# Design review: a minibinder against the Bacillus YwpF-like protein

The starting design was a 65-residue minibinder that lay across the strands of its target, the YwpF-like protein from Bacillus, and reached into the adjoining loops.

Target sequence: MKTFKIASFLLADENEAREVEIIDGLIINQEDDKSTWLIELFVDPVHEPLFHSYEQQEELTVQVHITHRSNDPALLSVQIKAINKLEKGTSVLLEGILLQRRNEYAKQVLSELIDEGLEGKELVETFSTYLQQRKNIPSTEKP

Starting design: MSLIEKGLAMWERARKQGRRAYIRDSNGNILILPRQAPDDERREYLAKNLPNFPDDAEVDFLEPF

Backbone model:
């Protein structure tokens, strides 16, 4: 099982993604036939009630920046598997599947710009600028 | 040695080596051992989270990246 450090964690709730500050986090590729992923978080105890509020949800959408905040976010559909209070914080285990694809992210950006009312040349230029900005973000996670 | 005792031994080995550890059964159930758990909380953590794991469950290190 391959492990990666989490730079940031966001809950996608009805209206927008909300970042939850993490003390530490791992995302783990189980490399199984179902392509399941694990997320282990260690958070300040103040956040424990938030995770309990989602404990009964079978599908919870989350975003994770792997390694560096400058990377494209990974989008996952997960279920909370465990919440354990420890002396110095709260451990949370989530399990699920990776939903985000590069093409699907580009489609979402385009759809949002159309919903804002952008058309024609302005739409194309704005969309291209968003994609170019992401390509121009420094790649500090490279070996 | 019981699964809890195997888990405690592996957890301490992982801590000393700066690594992370897991417990996994053949049915795909998995438990990640939190790095932040102090020594006196580890047995309770395992007792709470292992009730349905078989005694022959795999106890091993996660691969560092």
């Amino acid at each position: 099982m391959k492990t990666f450090k989490i730079a940031s964690f966001l809950l996608a709730d009805e209206n927008e993604a909300r970042e939850v500050e993490i003390i530490d986090g791992l995302i783990i590729n189980q490399e199984d036939d179902k392509s399941t992923w694990l997320i282990e978080l260690f958070v300040d105890p103040v956040h424990e009630p938030l995770f309990h509020s989602y404990e009964q949800q079978e599908e919870l959408t989350v975003q994770v920046h792997i390694t560096h905040r400058s990377n494209d976010p990974a989008l996952l559909s997960v279920q909370i598997k465990a919440i354990n209070k420890l002396e110095k914080g709260t451990s949370v285990l989530l399990e699920g599947i990776l939903l985000q694809r590069r093409n699907e992210y580009a489609k979402q950006v385009l759809s949002e710009l159309i919903d804002e009312g952008l058309e024609g040349k302005e739409l194309v230029e704005t969309f291209s600028t968003y994609l170019q900005q992401r390509k121009n973000i420094p790649s500090t996670e490279k070996p | 040695m019981s699964l809890i005792e195997k888990g405690l031994a592996m957890w301490e080995r992982a801590r000393k080596q700066g690594r992370r550890a897991y417990i996994r059964d053949s049915n795909g159930n998995i438990l990640i051992l939190p790095r932040q758990a102090p020594d006196d909380e580890r047995r309770e953590y395992l007792a709470k989270n292992l009730p349905n794991f078989p005694d022959d469950a795999e106890v091993d290190f996660l691969e560092p990246f």

Nothing was measured experimentally; all structures and binding effects were computational predictions.

At the centre of the interface, binder Ile32 sat among target Ile28, Leu38, Glu40 and Leu93, while binder Arg20 and Arg35 formed salt bridges with target Glu40 and Asp24, respectively. On one side, the binder's strands and C-terminal tail gathered around the target's N-terminus. On the other, its second helix and the preceding loop covered target Asn84, Leu86 and Glu87.

A script chose the binder mutations, and each round was built on and compared with the current lead, the best design up to that point.

## 1. Y45F

Tyr45, in the binder's second helix, rested against target Asn84. Changing it to phenylalanine was predicted to be helpful, and the variant became the current lead. Phe45 kept the same contact. The ring therefore seemed sufficient, and removing the hydroxyl may have spared the cost of partly burying a polar group.

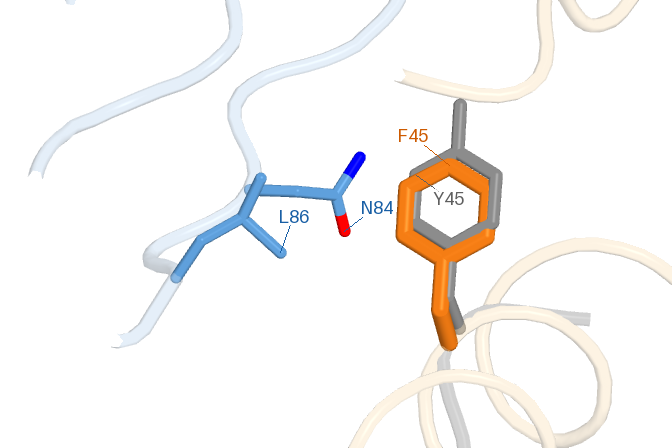
Y45F is shown with target Asn84 and Leu86, the old side chain in gray, the new one in orange and the target residues in blue. Dashes in these pictures mark polar contacts in a single prediction; some don't hold up in repeat predictions, and the text doesn't count them.

## 2. F45S+N49E

Both helix residues met target Asn84, binder Phe45 through packing and binder Asn49 through a hydrogen bond. Predicted binding was greatly reduced, and the pair was dropped. The variant could not be placed reliably on the target. Losing the ring or replacing a neutral amide with a charge could each have been responsible.

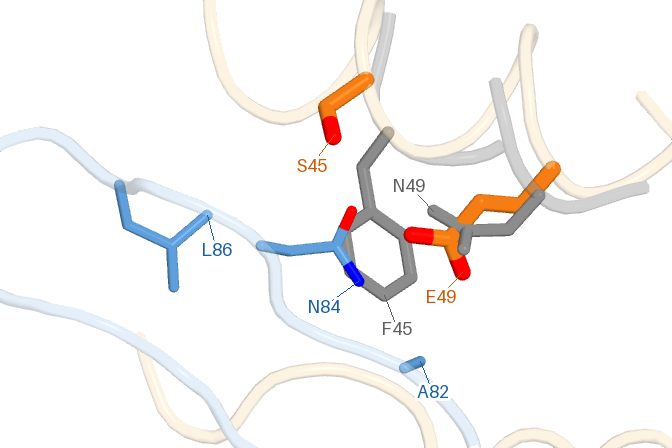
F45S+N49E is overlaid on the earlier design's pose, beside target Ala82, Asn84 and Leu86.

## 3. L33Y+N49L

Binder Leu33, in a loop, only grazed target Glu40, while binder Asn49 hydrogen-bonded to target Asn84. The calculation strongly disfavored the combination, so the current lead stood. No dependable binding geometry emerged. Leucine cannot reproduce an amide's hydrogen bond, and tyrosine may have crowded the loop, but their effects were not separated.

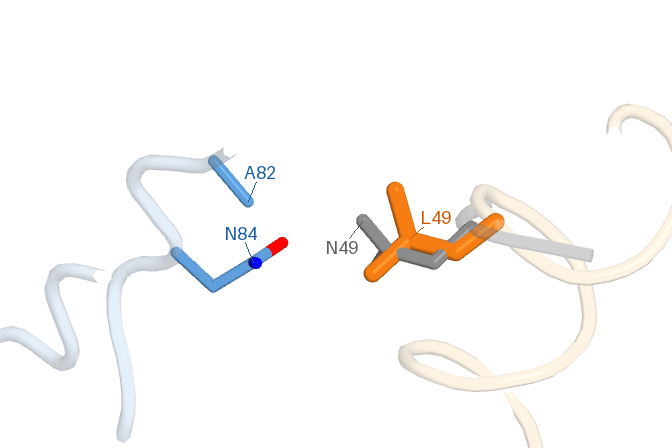
N49L appears near target Ala82 and Asn84, with the variant superimposed on the earlier design's pose.

## 4. L62Q

Leu62, in the binder's tail, nestled against target Met1, Thr3 and Ile28. The predicted effect of glutamine was strongly negative, and it was not kept. The modelled complex was too uncertain to interpret. Since this mutation came alone, it suggested that a polar amide was a poor match for this largely hydrophobic patch.

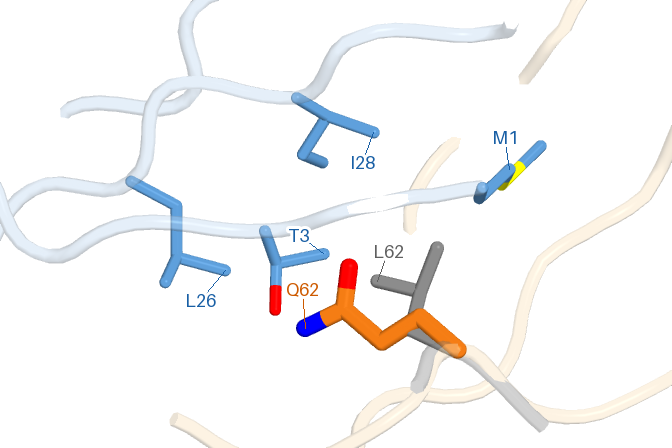
L62Q is shown with target Met1, Thr3, Leu26 and Ile28.

## 5. P38T+A47E

Binder Pro38, in the loop before the second helix, leaned on target Glu87; binder Ala47, within that helix, had no consistent partner on the target. Predicted binding improved, and both mutations were carried forward.

Thr38 only brushed target Glu87 and Lys88, and Glu47 formed no lasting contact, so the interface did not explain the gain. A change in loop geometry or helix behaviour was possible, and neither mutation could be credited alone.

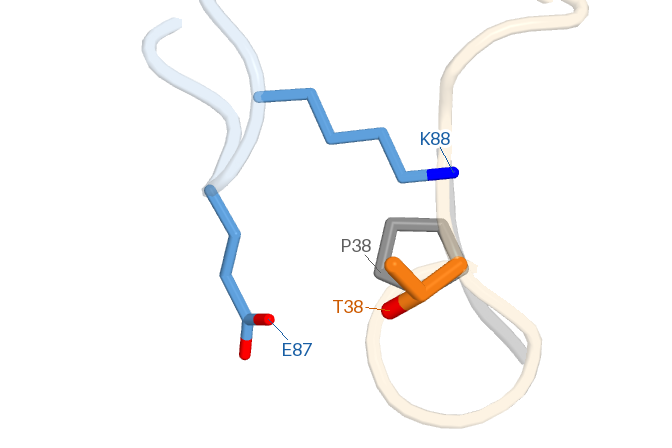
P38T is drawn beside target Glu87 and Lys88.

## 6. E63Q

In the current lead, binder Glu63 tied the tail to target Thr3 through a backbone hydrogen bond. Glutamine left predicted binding essentially unchanged and was not adopted. Gln63 retained that bond and made another, backbone to backbone, with target Met1. The negative charge at this position appeared to matter little.

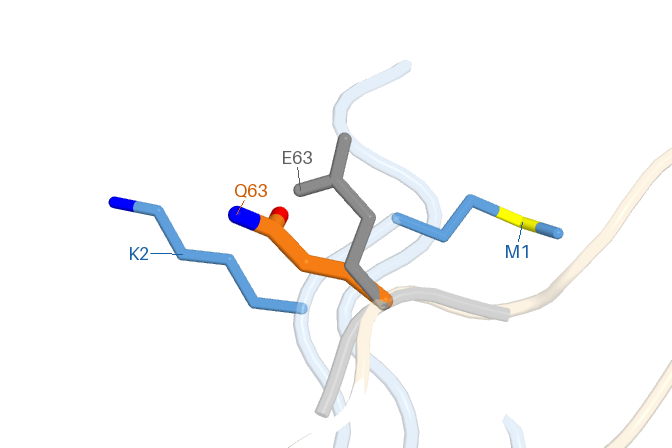
E63Q is shown next to target Met1 and Lys2.

## 7. Q36G

Gln36, in the binder's central loop, hydrogen-bonded to target Asp24 and lay against target Phe42. Removing its side chain was predicted to be harmless, though without benefit, and the current lead stayed. Gly36 had only marginal contact with target Lys88, while binder Arg35 gained packing against target Asp24. Either that compensated, or the glutamine's contacts had been worth little.

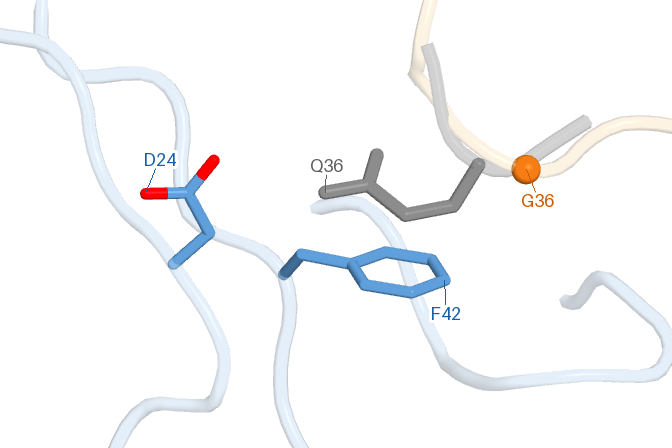
Q36G appears with target Asp24 and Phe42.

## 8. L33R

The binder's loop residue Leu33 made only glancing contact with target Glu40. Arginine was predicted to be very harmful and was discarded.

Arg33 skimmed target Glu40, Asn84 and Leu86 without forming a salt bridge. Binder Pro34 gained contact with target Glu40 and Phe42, and binder Gln36 with target Lys88. However, binder Ile32, Ala37 and Glu41 lost their packing against target Ile28, Leu86 and Glu87, respectively. Leu33 may thus have mattered by holding its neighbours in position.

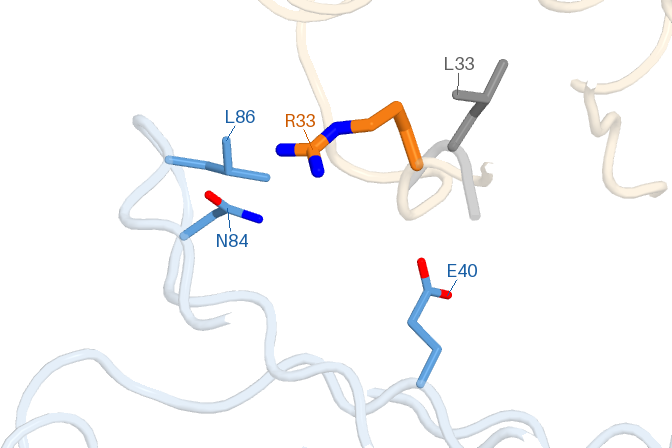
L33R is drawn with target Glu40, Asn84 and Leu86.

## 9. E63N

Binder Glu63, linked to target Thr3 by a backbone hydrogen bond, was replaced with a shorter, neutral residue. The predicted effect was negligible, leaving the current lead in place. Asn63 made only faint contact with target Met1 and Thr3, suggesting that the hydrogen bond, like the charge, was dispensable.

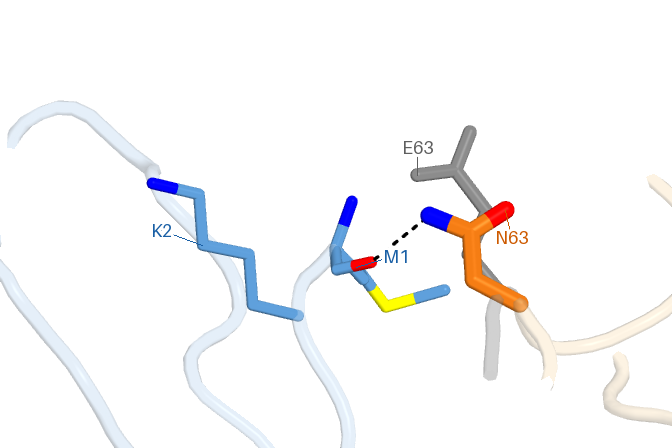
E63N is shown beside target Met1 and Lys2.

## 10. E63P

Proline was next substituted for binder Glu63, with its backbone hydrogen bond to target Thr3. The calculation favored this mutation, and it joined the current lead.

Pro63 gave up the bond and settled against target Met1, which lost its contact with binder Ile30. Because glutamine and asparagine had made no appreciable difference, charge removal was an unlikely explanation. More plausibly, the ring offered the methionine a nonpolar surface while stiffening the tail.

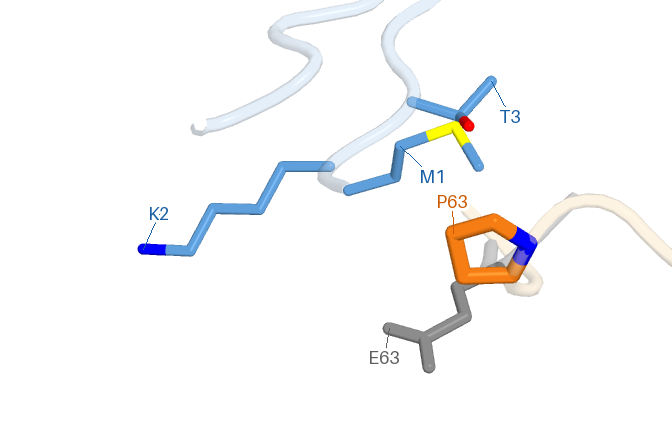
E63P appears alongside target Met1, Lys2 and Thr3.

## 11. N49H

From the second helix, binder Asn49 hydrogen-bonded to target Asn84. With histidine, predicted binding was reduced, so asparagine stayed. His49 still made a hydrogen bond to the same partner, but binder Ala37 lost contact with target Leu86. The bond alone was apparently not enough, and the larger ring may have shifted how the helix and loop sat.

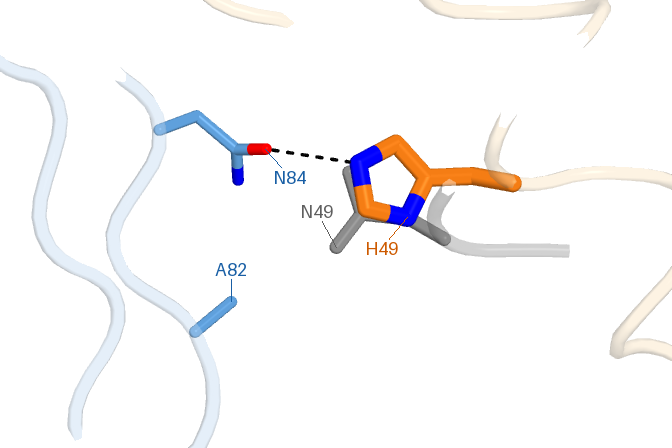
N49H is shown with target Ala82 and Asn84.

## 12. R20Y+F45T

Binder Arg20, in a loop, lay along target Leu26 and formed a salt bridge with target Glu40; binder Phe45 rested on target Asn84. Together the mutations had a large negative predicted effect, and neither was retained. The calculation found no trustworthy arrangement of the complex. Losing the charge pair, the helix's aromatic ring, or both could have accounted for this.

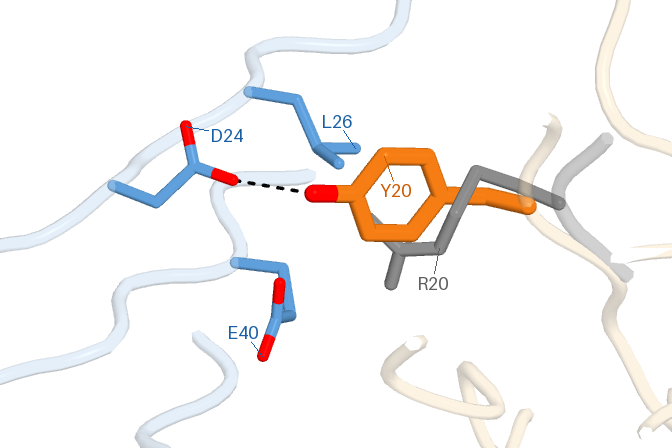
R20Y is drawn near target Asp24, Leu26 and Glu40.

## 13. P34H

Pro34, in the binder's central loop, fitted against target Leu86 and Ser91. Histidine was heavily disfavored by the calculation and was set aside.

His34 kept those contacts and added hydrogen bonds to target Glu40 and Ser91. Binder Arg20 also gained a salt bridge to target Asp24, and binder Thr38 met target Glu87. Yet binder Arg35 and Gln36 lost their bonds to target Asp24, and binder Ile32 left target Leu93. The compact, rigid proline probably maintained a loop shape worth more than the added polar contacts.

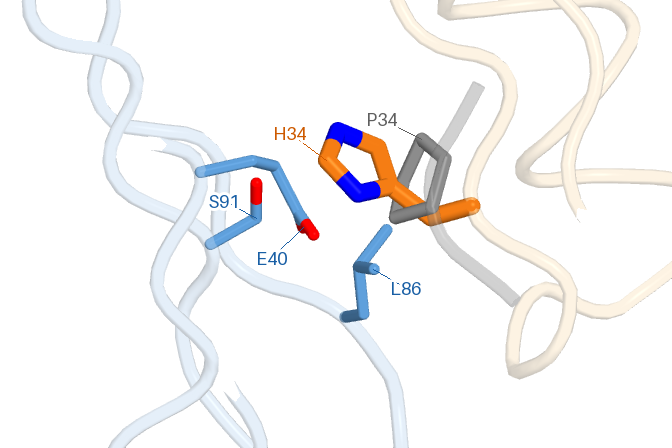
P34H is shown among target Glu40, Leu86 and Ser91.

## 14. N49I

This round put a branched, nonpolar side chain where binder Asn49 hydrogen-bonded to target Asn84. The mutation was predicted to be harmful and was not carried forward. Ile49 scarcely reached that partner; binder Ile32 lost target Leu93, while binder Thr38 gained target Lys88. Taken with the histidine result, this suggested that both small size and hydrogen bonding mattered here.

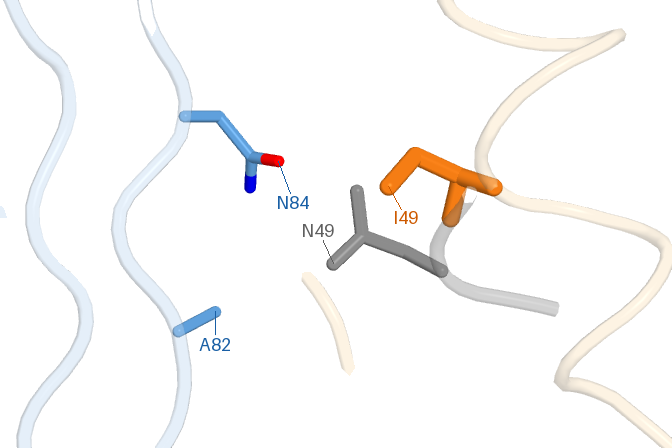
N49I appears beside target Ala82 and Asn84.

## 15. L62Y

In the current lead, the binder's tail residue Leu62 sat against target Ile28. Tyrosine sharply reduced predicted binding, so leucine remained.

Tyr62 contacted target Met1 and Ile28, and binder Arg24 gained a hydrogen bond to target Gln30. Meanwhile, binder Tyr22 and Ile32 lost their packing with target Met1 and Ile28, respectively, and binder Lys48 lost its hydrogen bond to target Asn84. The bulky ring seemed to displace its neighbours. Along with L62Q, this pointed to a site suited to a medium-sized aliphatic residue.

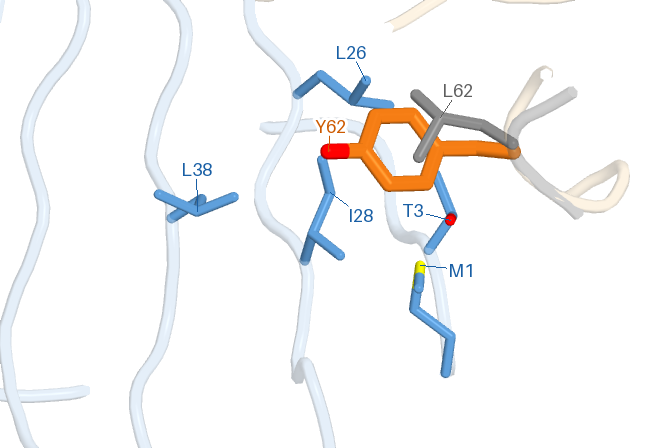
L62Y is drawn with target Met1, Thr3, Leu26, Ile28 and Leu38.

## 16. I30K+F45L

Ile30, on the binder's second strand, touched target Leu38, and binder Phe45 lay against target Asn84. The predicted effect was negative, and the current lead was kept.

Lys30 exchanged the hydrophobic contact for a hydrogen bond to target Gln30. Leu45 reached target Asn84 and Leu86, but binder Asn49 lost its bond to target Asn84, and binder Glu41 its packing against target Glu87. Poorer strand packing or a shifted helix could each have explained the result.

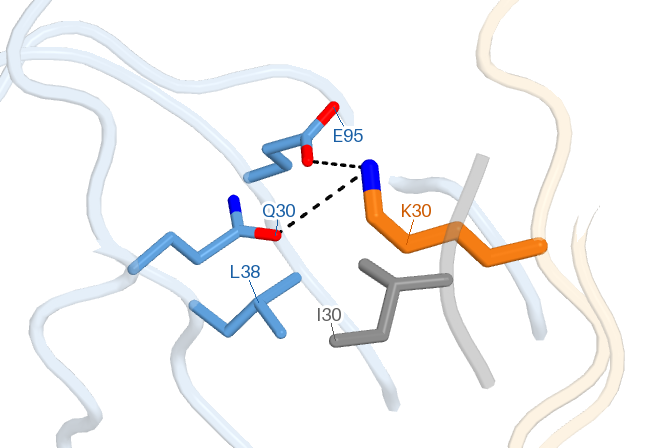
I30K is shown near target Gln30, Leu38 and Glu95.

## The final design and what the target wants

The best design came from round 10 and carried Y45F+P38T+A47E+E63P. Its predicted binding was greatly improved over the start, and its interface was modelled with confidence.

Final design: MSLIEKGLAMWERARKQGRRAYIRDSNGNILILPRQATDDERREFLEKNLPNFPDDAEVDFLPPF

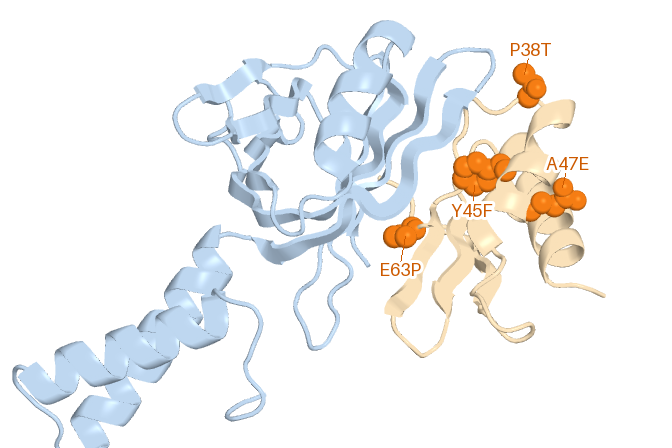
The whole final complex is shown with the target in pale blue, the binder in pale orange and the side chains that differ from the start as orange spheres.

The predictions favored a binder that covered the target's exposed hydrophobic strand residues with closely fitting nonpolar side chains. Binder Leu62 against target Ile28, and binder Pro34 against target Leu86 and Ser91, had the clearest support, with binder Leu33 probably shaping the loop. Binder Ile30, Ile32 and Phe65 extended the nonpolar surface, and binder Arg20 and Arg35 matched target Glu40 and Asp24, although none of these five was tested alone.

Around target Asn84, the calculation preferred phenylalanine to tyrosine at binder position 45 and a small hydrogen-bonding amide at 49, with binder Lys48 also bonding there. Beside target Met1, it preferred proline at binder position 63. That position tolerated polar replacements too, and binder position 36 tolerated glycine.

The changes to avoid, according to the predictions, were a polar or bulky residue at binder position 62, arginine at 33, histidine at 34, and a larger or nonpolar residue at 49. New hydrogen bonds did not rescue variants that disturbed the packing around them.